Designing a Minibinder for a Bacterial Chagasin-Domain Protein

A methionine, with its long, flexible, sulfur-containing side chain, lies among the valines of a strand at this binding site. It belongs to the target, a bacterial proteinase inhibitor I42 chagasin domain-containing protein.

Target sequence: MAEINPIVVMGVAGKVVDLPVAQGPATGYSWVLDLPPGVVRVEDAPAKQSDSEKLLGASASGAMRVVAPKGNYRLTARLVRPWEPDNPATTMLIDLVIG

Starting binder, 67 residues: SEERRRRTAEMLRELRRYQKELEIYAQSENPRIRNQARIILEKMEELGDLEILLRAVYSFFRYWINN

Predicted starting complex, target first:
Amino acid sequence: MAEINPIVVMGVAGKVVDLPVAQGPATGYSWVLDLPPGVVRVEDAPAKQSDSEKLLGASASGAMRVVAPKGNYRLTARLVRPWEPDNPATTMLIDLVIG
Amino acid sequence: SEERRRRTAEMLRELRRYQKELEIYAQSENPRIRNQARIILEKMEELGDLEILLRAVYSFFRYWINN
């Protein structure tokens, strides 16, 4: 019933990969990435400077990014309140395919 | 087998339908969209796992374009 269909993100070994996850406006919620061994989180992308995104209340930071060697990985991104990390509002599964 | 060959042909046909649109997004000014579209197109040329490629295409349009 509560089946989650993983998102596929493709990348290149040793190159930074943008994930489809970015911190939103300050709402009391934060995205938390659970990374398997071998996948290393790097600094988030710069916030977008598009005028239309500024007018629409764009995210507080840019996309979360990772680097990994060649392989297939399962990442979990959870949107949580910091004091309730085990009760996510949203869970996103990512199949990271690195060639 | 004939069934596997038929399914392979169907997946290739589906991927070709998206290729032209992906080529447009591979020129996007948004680096997140541009980079993912280019990687998908590159992997389509390598004729890798077609099912994974289709899932990547569907994920791209659902979460990168519509998000």

All structures and outcomes here are computed predictions, unconfirmed by experiment.

The binder's second and third helices meet the target strand around that methionine, Met10, and also reach the target's Asp18, Pro20 and Asp95. Each variant is made from the best design so far, called the reference, and compared with it. All mutations are in the binder.

1. What does I52L do on helix 3, where Ile52 only grazes the target's Val8, Met10 and Val97? The variant ranks higher and becomes the reference. Leu52 rests against Val8 and Val97, and binder Tyr63 gains contact with target Pro20. Leucine branches farther from the backbone than isoleucine, which probably brings the same nonpolar bulk closer to the valines.

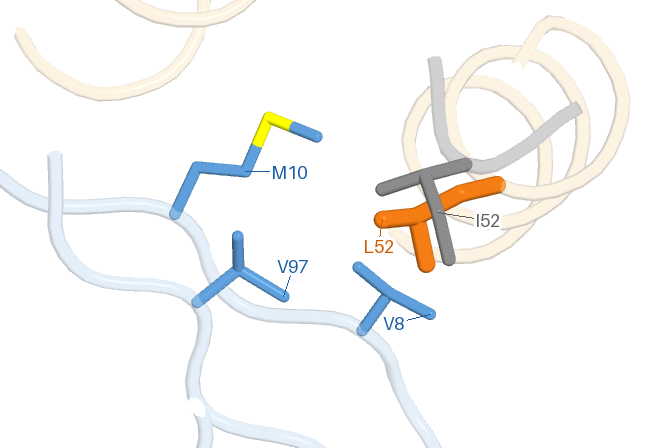
I52L, with the old side chain in gray, the new one in orange and target Val8, Met10 and Val97 in blue. The close-ups each come from a single predicted structure, whose polar contacts are dashed; only those that persist from model to model count as bonds in the text.

2. Ile40, on helix 2, lightly brushes target Met10. How does I40T fare? It ranks far lower, and no reliable binding arrangement emerges. So slight a contact does not explain the drop, though a smaller, polar threonine may weaken the packing between the binder's own helices.

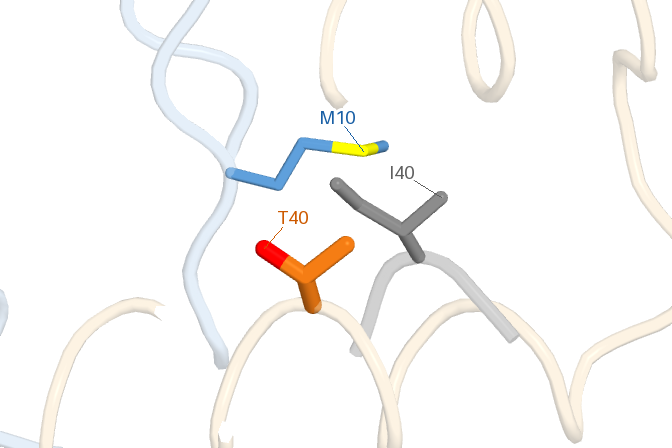
I40T beside target Met10.

3. On helix 3, Ala56 lies against the target's Val8 and Met10, and Tyr63 against its Ile7 and Pro20. What follows from A56K/Y63M? The variant ranks much lower and cannot be placed on the target with confidence. Lysine may force bulk and charge into a tight nonpolar spot, but losing the tyrosine ring could also matter.

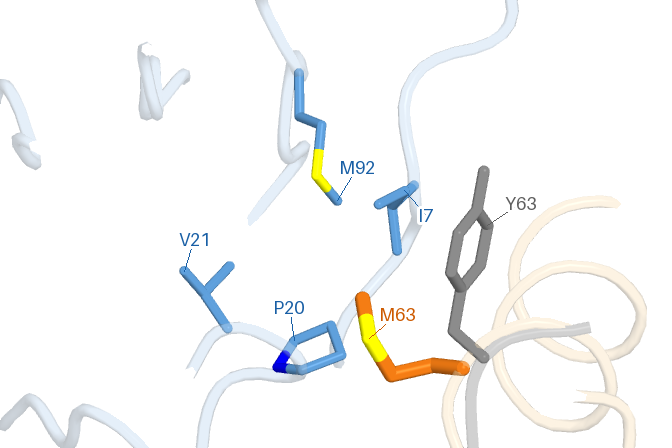
Y63M, laid onto the reference pose, with target Ile7, Pro20, Val21 and Met92.

4. What happens with L52V/Y63N, given that Leu52 meets target Val8 and Val97, while Tyr63 meets target Ile7 and Pro20? The pair ranks far lower. Val52 keeps only Val97, Asn63 keeps only Ile7, and binder Arg55 loses a hydrogen bond to the backbone of target Pro6. Both replacements seem too short to span their nonpolar patches, though their effects cannot be separated.

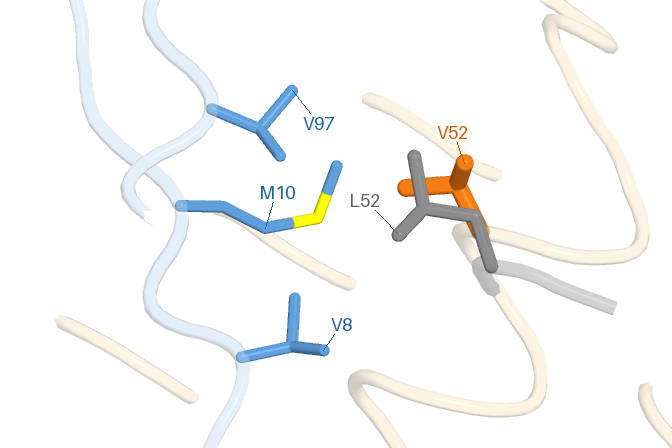
L52V among target Val8, Met10 and Val97.

5. Arg32, on helix 2, touches target Asp18 and Ala63. Ser59, on helix 3, sits against target Ile7 and Val8 and hydrogen-bonds to the Val8 backbone. Where does R32K/S59D rank? It ranks lower. Lys32 retains Asp18 alone, while Asp59 keeps Ile7 and the hydrogen bond but loses its packing against Val8. Binder Asn30 reaches target Glu53, but Tyr63 and Trp64 part from target Pro20 and Val9, respectively. A carboxylate may suit this nonpolar strand poorly, although the lysine could share the blame.

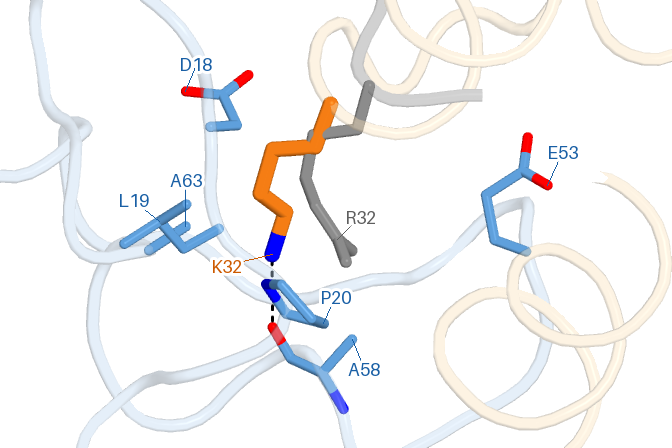
R32K with target residues including Asp18, Glu53 and Ala63.

6. Arg55, on helix 3, forms a salt bridge with the target's Asp95, hydrogen-bonds to its Pro6 backbone and leans on its Val8. What is the effect of R55M? The variant ranks far lower, with no dependable model of the complex. Methionine can mimic arginine's nonpolar stem but not its charged tip, so this reference may rely on those polar links.

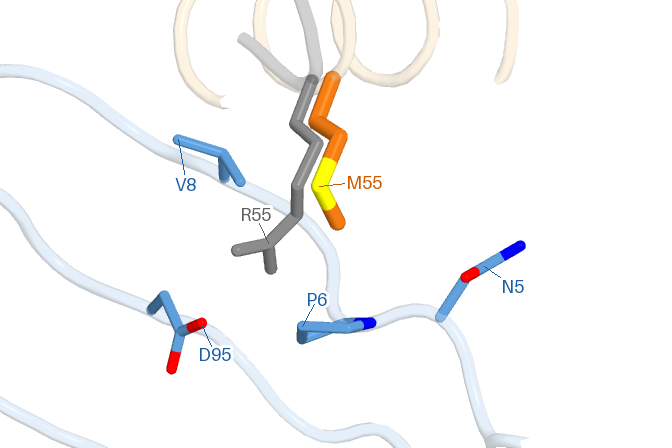
R55M near target Asn5, Pro6, Val8 and Asp95.

7. How does R55E/Y63K compare, replacing both the arginine that contacts target Pro6, Val8 and Asp95 and the tyrosine over target Ile7 and Pro20? It ranks much lower, and the binder's placement becomes uncertain. Glutamate would plausibly repel Asp95, while lysine brings charge to a nonpolar patch. Either could be responsible.

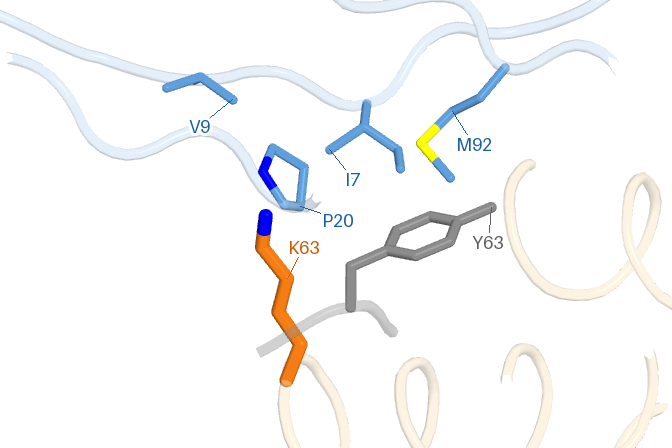
Y63K with target Ile7, Val9, Pro20 and Met92.

8. Ile39, on helix 2, covers target Met10, Gly11 and Val12. What comes of I39Y? This variant ranks far lower. Tyr39 contacts target Val9 and Met10 and hydrogen-bonds to the Met10 backbone, but the binder shifts, drawing its Tyr63 off Pro20 and its Trp64 off Val9. Making room for the ring apparently costs more than the new hydrogen bond returns.

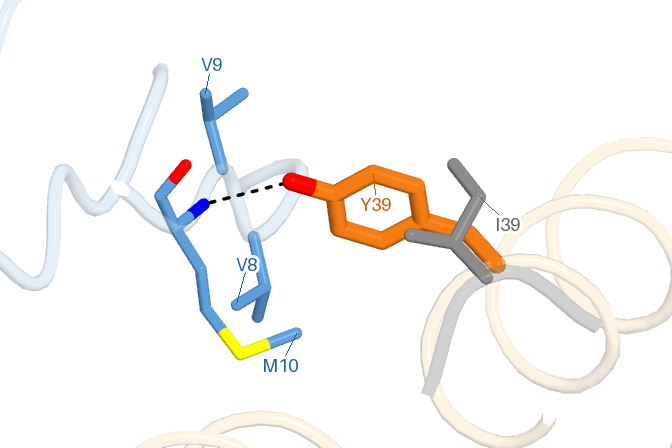
I39Y, with the reference binder laid onto the new pose, beside target Val8, Val9 and Met10.

9. Ala56 faces target Val8 and Met10, and Trp64, farther along helix 3, rests on target Val9 and Pro20. What does A56W/W64I bring? The result ranks far lower and has no convincing docked structure. Tryptophan probably cannot fit where a methyl group sat, and isoleucine may cover less of the patch at position 64.

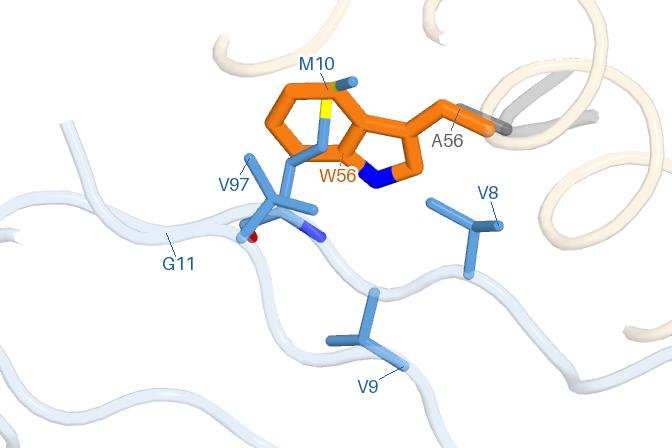
A56W, laid onto the reference pose, with target Val8, Val9, Met10, Gly11 and Val97.

10. Lys43, on helix 2, contacts target Met10. How does K43F rank? It ranks higher and is carried forward alongside I52L. Phe43 keeps Met10 and extends to target Val97 and Gly99. An uncharged aromatic ring likely suits the methionine and its nonpolar surroundings better than a flexible, charged chain.

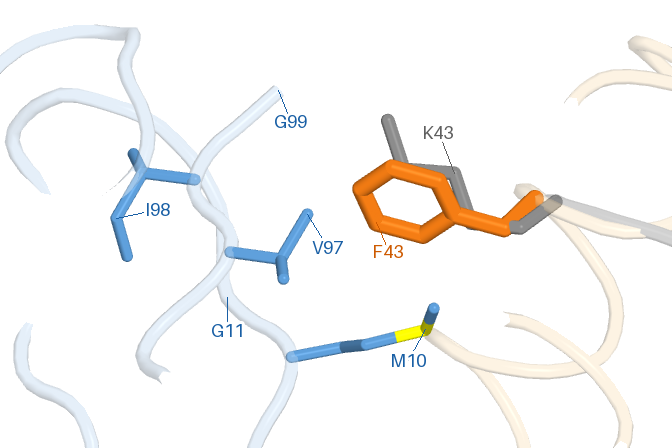
K43F with target Met10, Gly11, Val97, Ile98 and Gly99.

11. In the new reference, Arg32 lies against target Asp18 and forms a salt bridge with it. What does R32F do? The variant ranks much lower. Phe32 touches target Asp18 and Ala45, without the salt bridge. Binder Trp64 trades target Val9 for Leu19, and Phe43 loses target Val97. A rigid, bulky ring may be a poor neighbor for the aspartate and may disturb packing elsewhere.

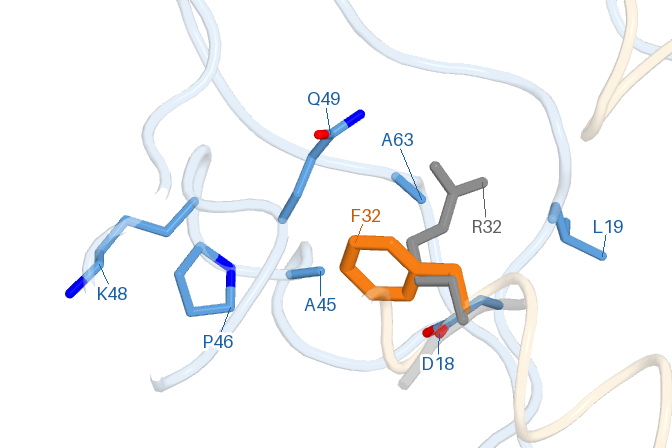
R32F with target residues including Asp18, Leu19 and Ala45.

12. Gln36, on helix 2, only skims target Val9 and Met10 here, while Leu52 nestles among target Val8, Met10 and Val97. Where does Q36R/L52S land? It ranks far lower, leaving the complex poorly defined. Serine presumably leaves a gap in the nonpolar cluster, though a long, charged arginine beside the strand could also interfere.

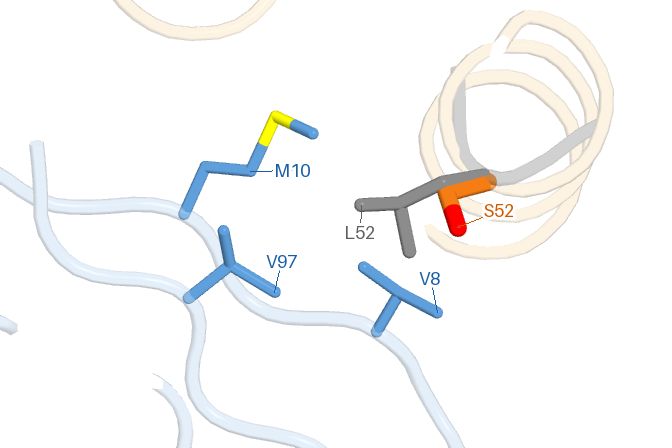
L52S, laid onto the reference pose, with target Val8, Met10 and Val97.

13. What about R32A/W64F, which replaces the arginine paired with target Asp18 and the tryptophan on target Val9 and Pro20? It ranks higher, and both mutations join the reference. Ala32 touches Asp18 and hydrogen-bonds to it through its own backbone, while Phe64 keeps the tryptophan's partners. Binder Gln36 settles onto target Val9, although Phe43 loses target Val97. The salt bridge is evidently dispensable here. Smaller side chains may allow a closer fit, but neither mutation can be credited alone.

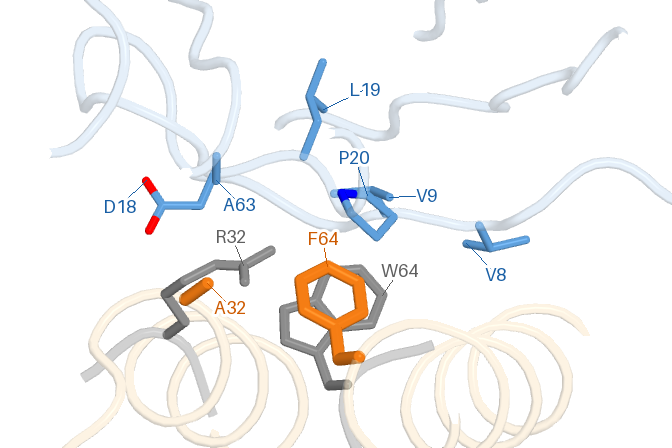
R32A/W64F with target residues including Val9, Asp18 and Pro20.

14. Ser59 contacts target Ile7 and Val8, with a hydrogen bond to the Val8 backbone, and Tyr63 spans target Ile7 and Pro20. How does S59P/Y63Q fare? It ranks far lower, with no trustworthy placement of the binder. Proline tends to distort helices and has no hydroxyl, while glutamine lacks a flat aromatic ring, so both may contribute.

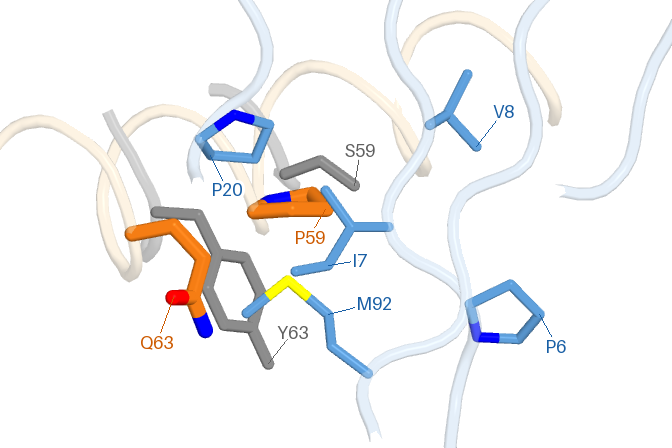
S59P/Y63Q with target Pro6, Ile7, Val8, Pro20 and Met92.

15. Asn30 lies in a binder loop and makes no consistent contact with the target. What follows from N30K? The variant ranks about the same, so the reference stands. Lys30 finds no lasting partner either, although binder Asn35 gains a hydrogen bond to target Asp18. Position 30 probably faces solvent, which suits either polar residue.

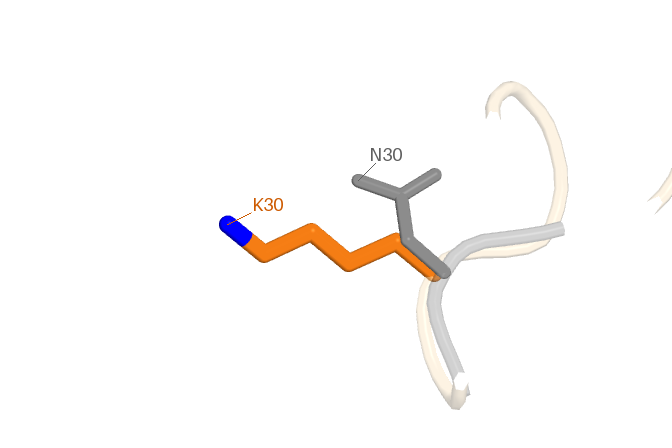
N30K, with no target residue near enough to be drawn.

16. What happens with A56L, at the alanine that sits against target Val8 and Met10? The variant ranks much lower, and the prediction gives no clear binding arrangement. Unlike the earlier lysine and tryptophan variants, this one isolates position 56. All three fit the idea that helix 3 passes too close to the strand to admit a large side chain.

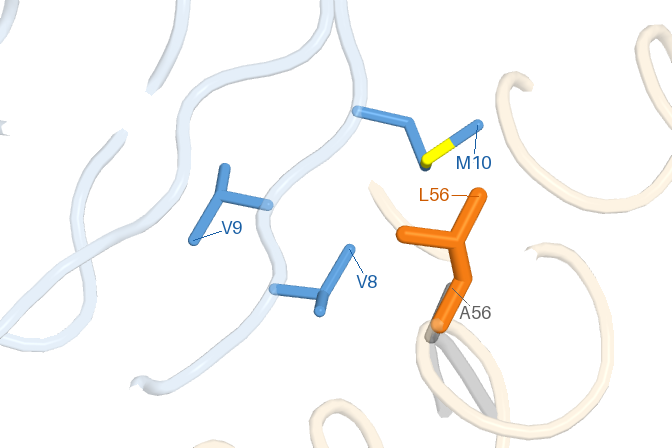
A56L, laid onto the reference pose, with target Val8, Val9 and Met10.

17. Arg55 still bridges to target Asp95, bonds to the Pro6 backbone and leans on Val8. Where does R55N rank? It comes out roughly level with the reference and is not kept. Asn55 merely brushes Val8, and binder Asn35 gains a hydrogen bond to target Asp18. The contacts do not explain why asparagine is tolerated when methionine is not. The mutations adopted since R55M may have made the arginine's polar links less necessary.

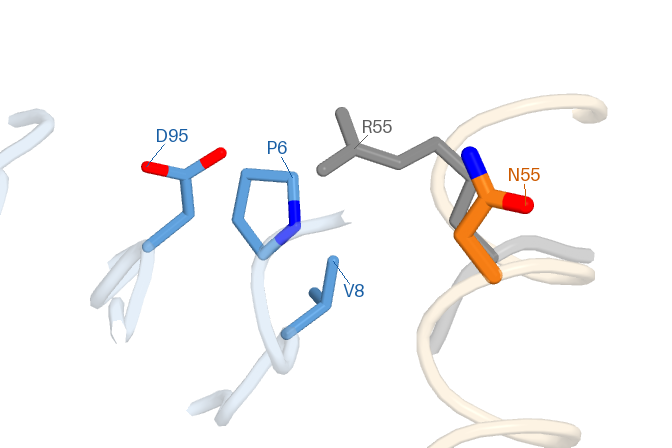
R55N beside target Pro6, Val8 and Asp95.

18. Leu52 rests on target Val8 and Val97. What is the effect of L52F? It ranks far lower. Phe52 keeps both valines and adds target Met10, so the contacts alone do not account for the drop. Since isoleucine also ranks below leucine, as do the paired variants with valine and serine, this spot probably selects for a particular size and shape.

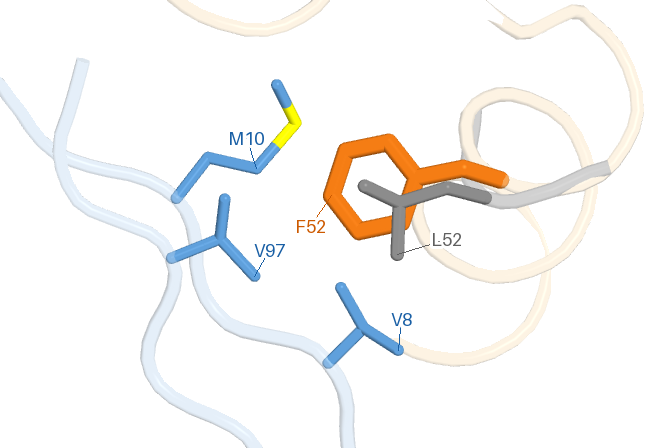
L52F among target Val8, Met10 and Val97.

The best design is variant 13, which carries R32A/K43F/I52L/W64F. It ranks far higher than the starting binder, and its interface is predicted with confidence.

Final sequence: SEERRRRTAEMLRELRRYQKELEIYAQSENPAIRNQARIILEFMEELGDLELLLRAVYSFFRYFINN

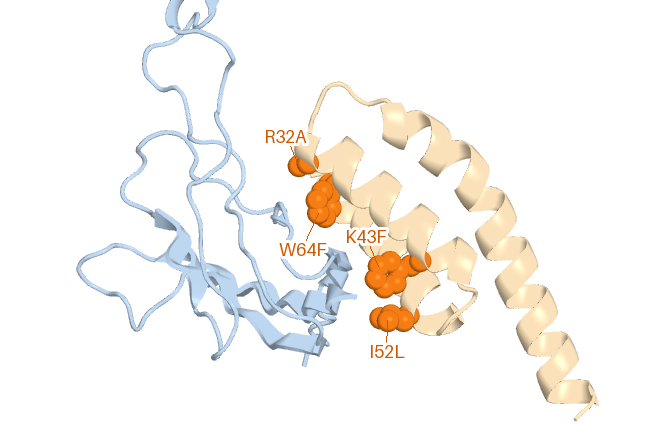
The final complex, with the target in pale blue, the binder in pale orange and the side chains changed from the start as orange spheres.

The predictions favor a binder that lays two helices along the target strand from Ile7 to Gly11, with nonpolar side chains of closely matched size. Single mutations give the clearest guidance: isoleucine at binder position 39 and phenylalanine at 43 over target Met10, leucine at 52 against target Val8 and Val97, and a small alanine at 56. Binder Ile40 is also worth keeping, perhaps to support the fold.

Paired mutations suggest, less firmly, aromatic rings at binder positions 63 and 64 over target Ile7, Val9 and Pro20, and alanine at 32 beside target Asp18. Binder Gln36 and Ser59 supply hydrogen bonds to the strand's backbone. Arginine at 55 complements target Asp95, although asparagine does about as well in the best design.

The predictions disfavor bulk at binder position 56, aromatic rings at 32, 39 and 52, and methionine at 55 where it was tried. Variants that put new charges or a proline against the strand, or remove the ring at 63, also rank lower, though each carries a second mutation.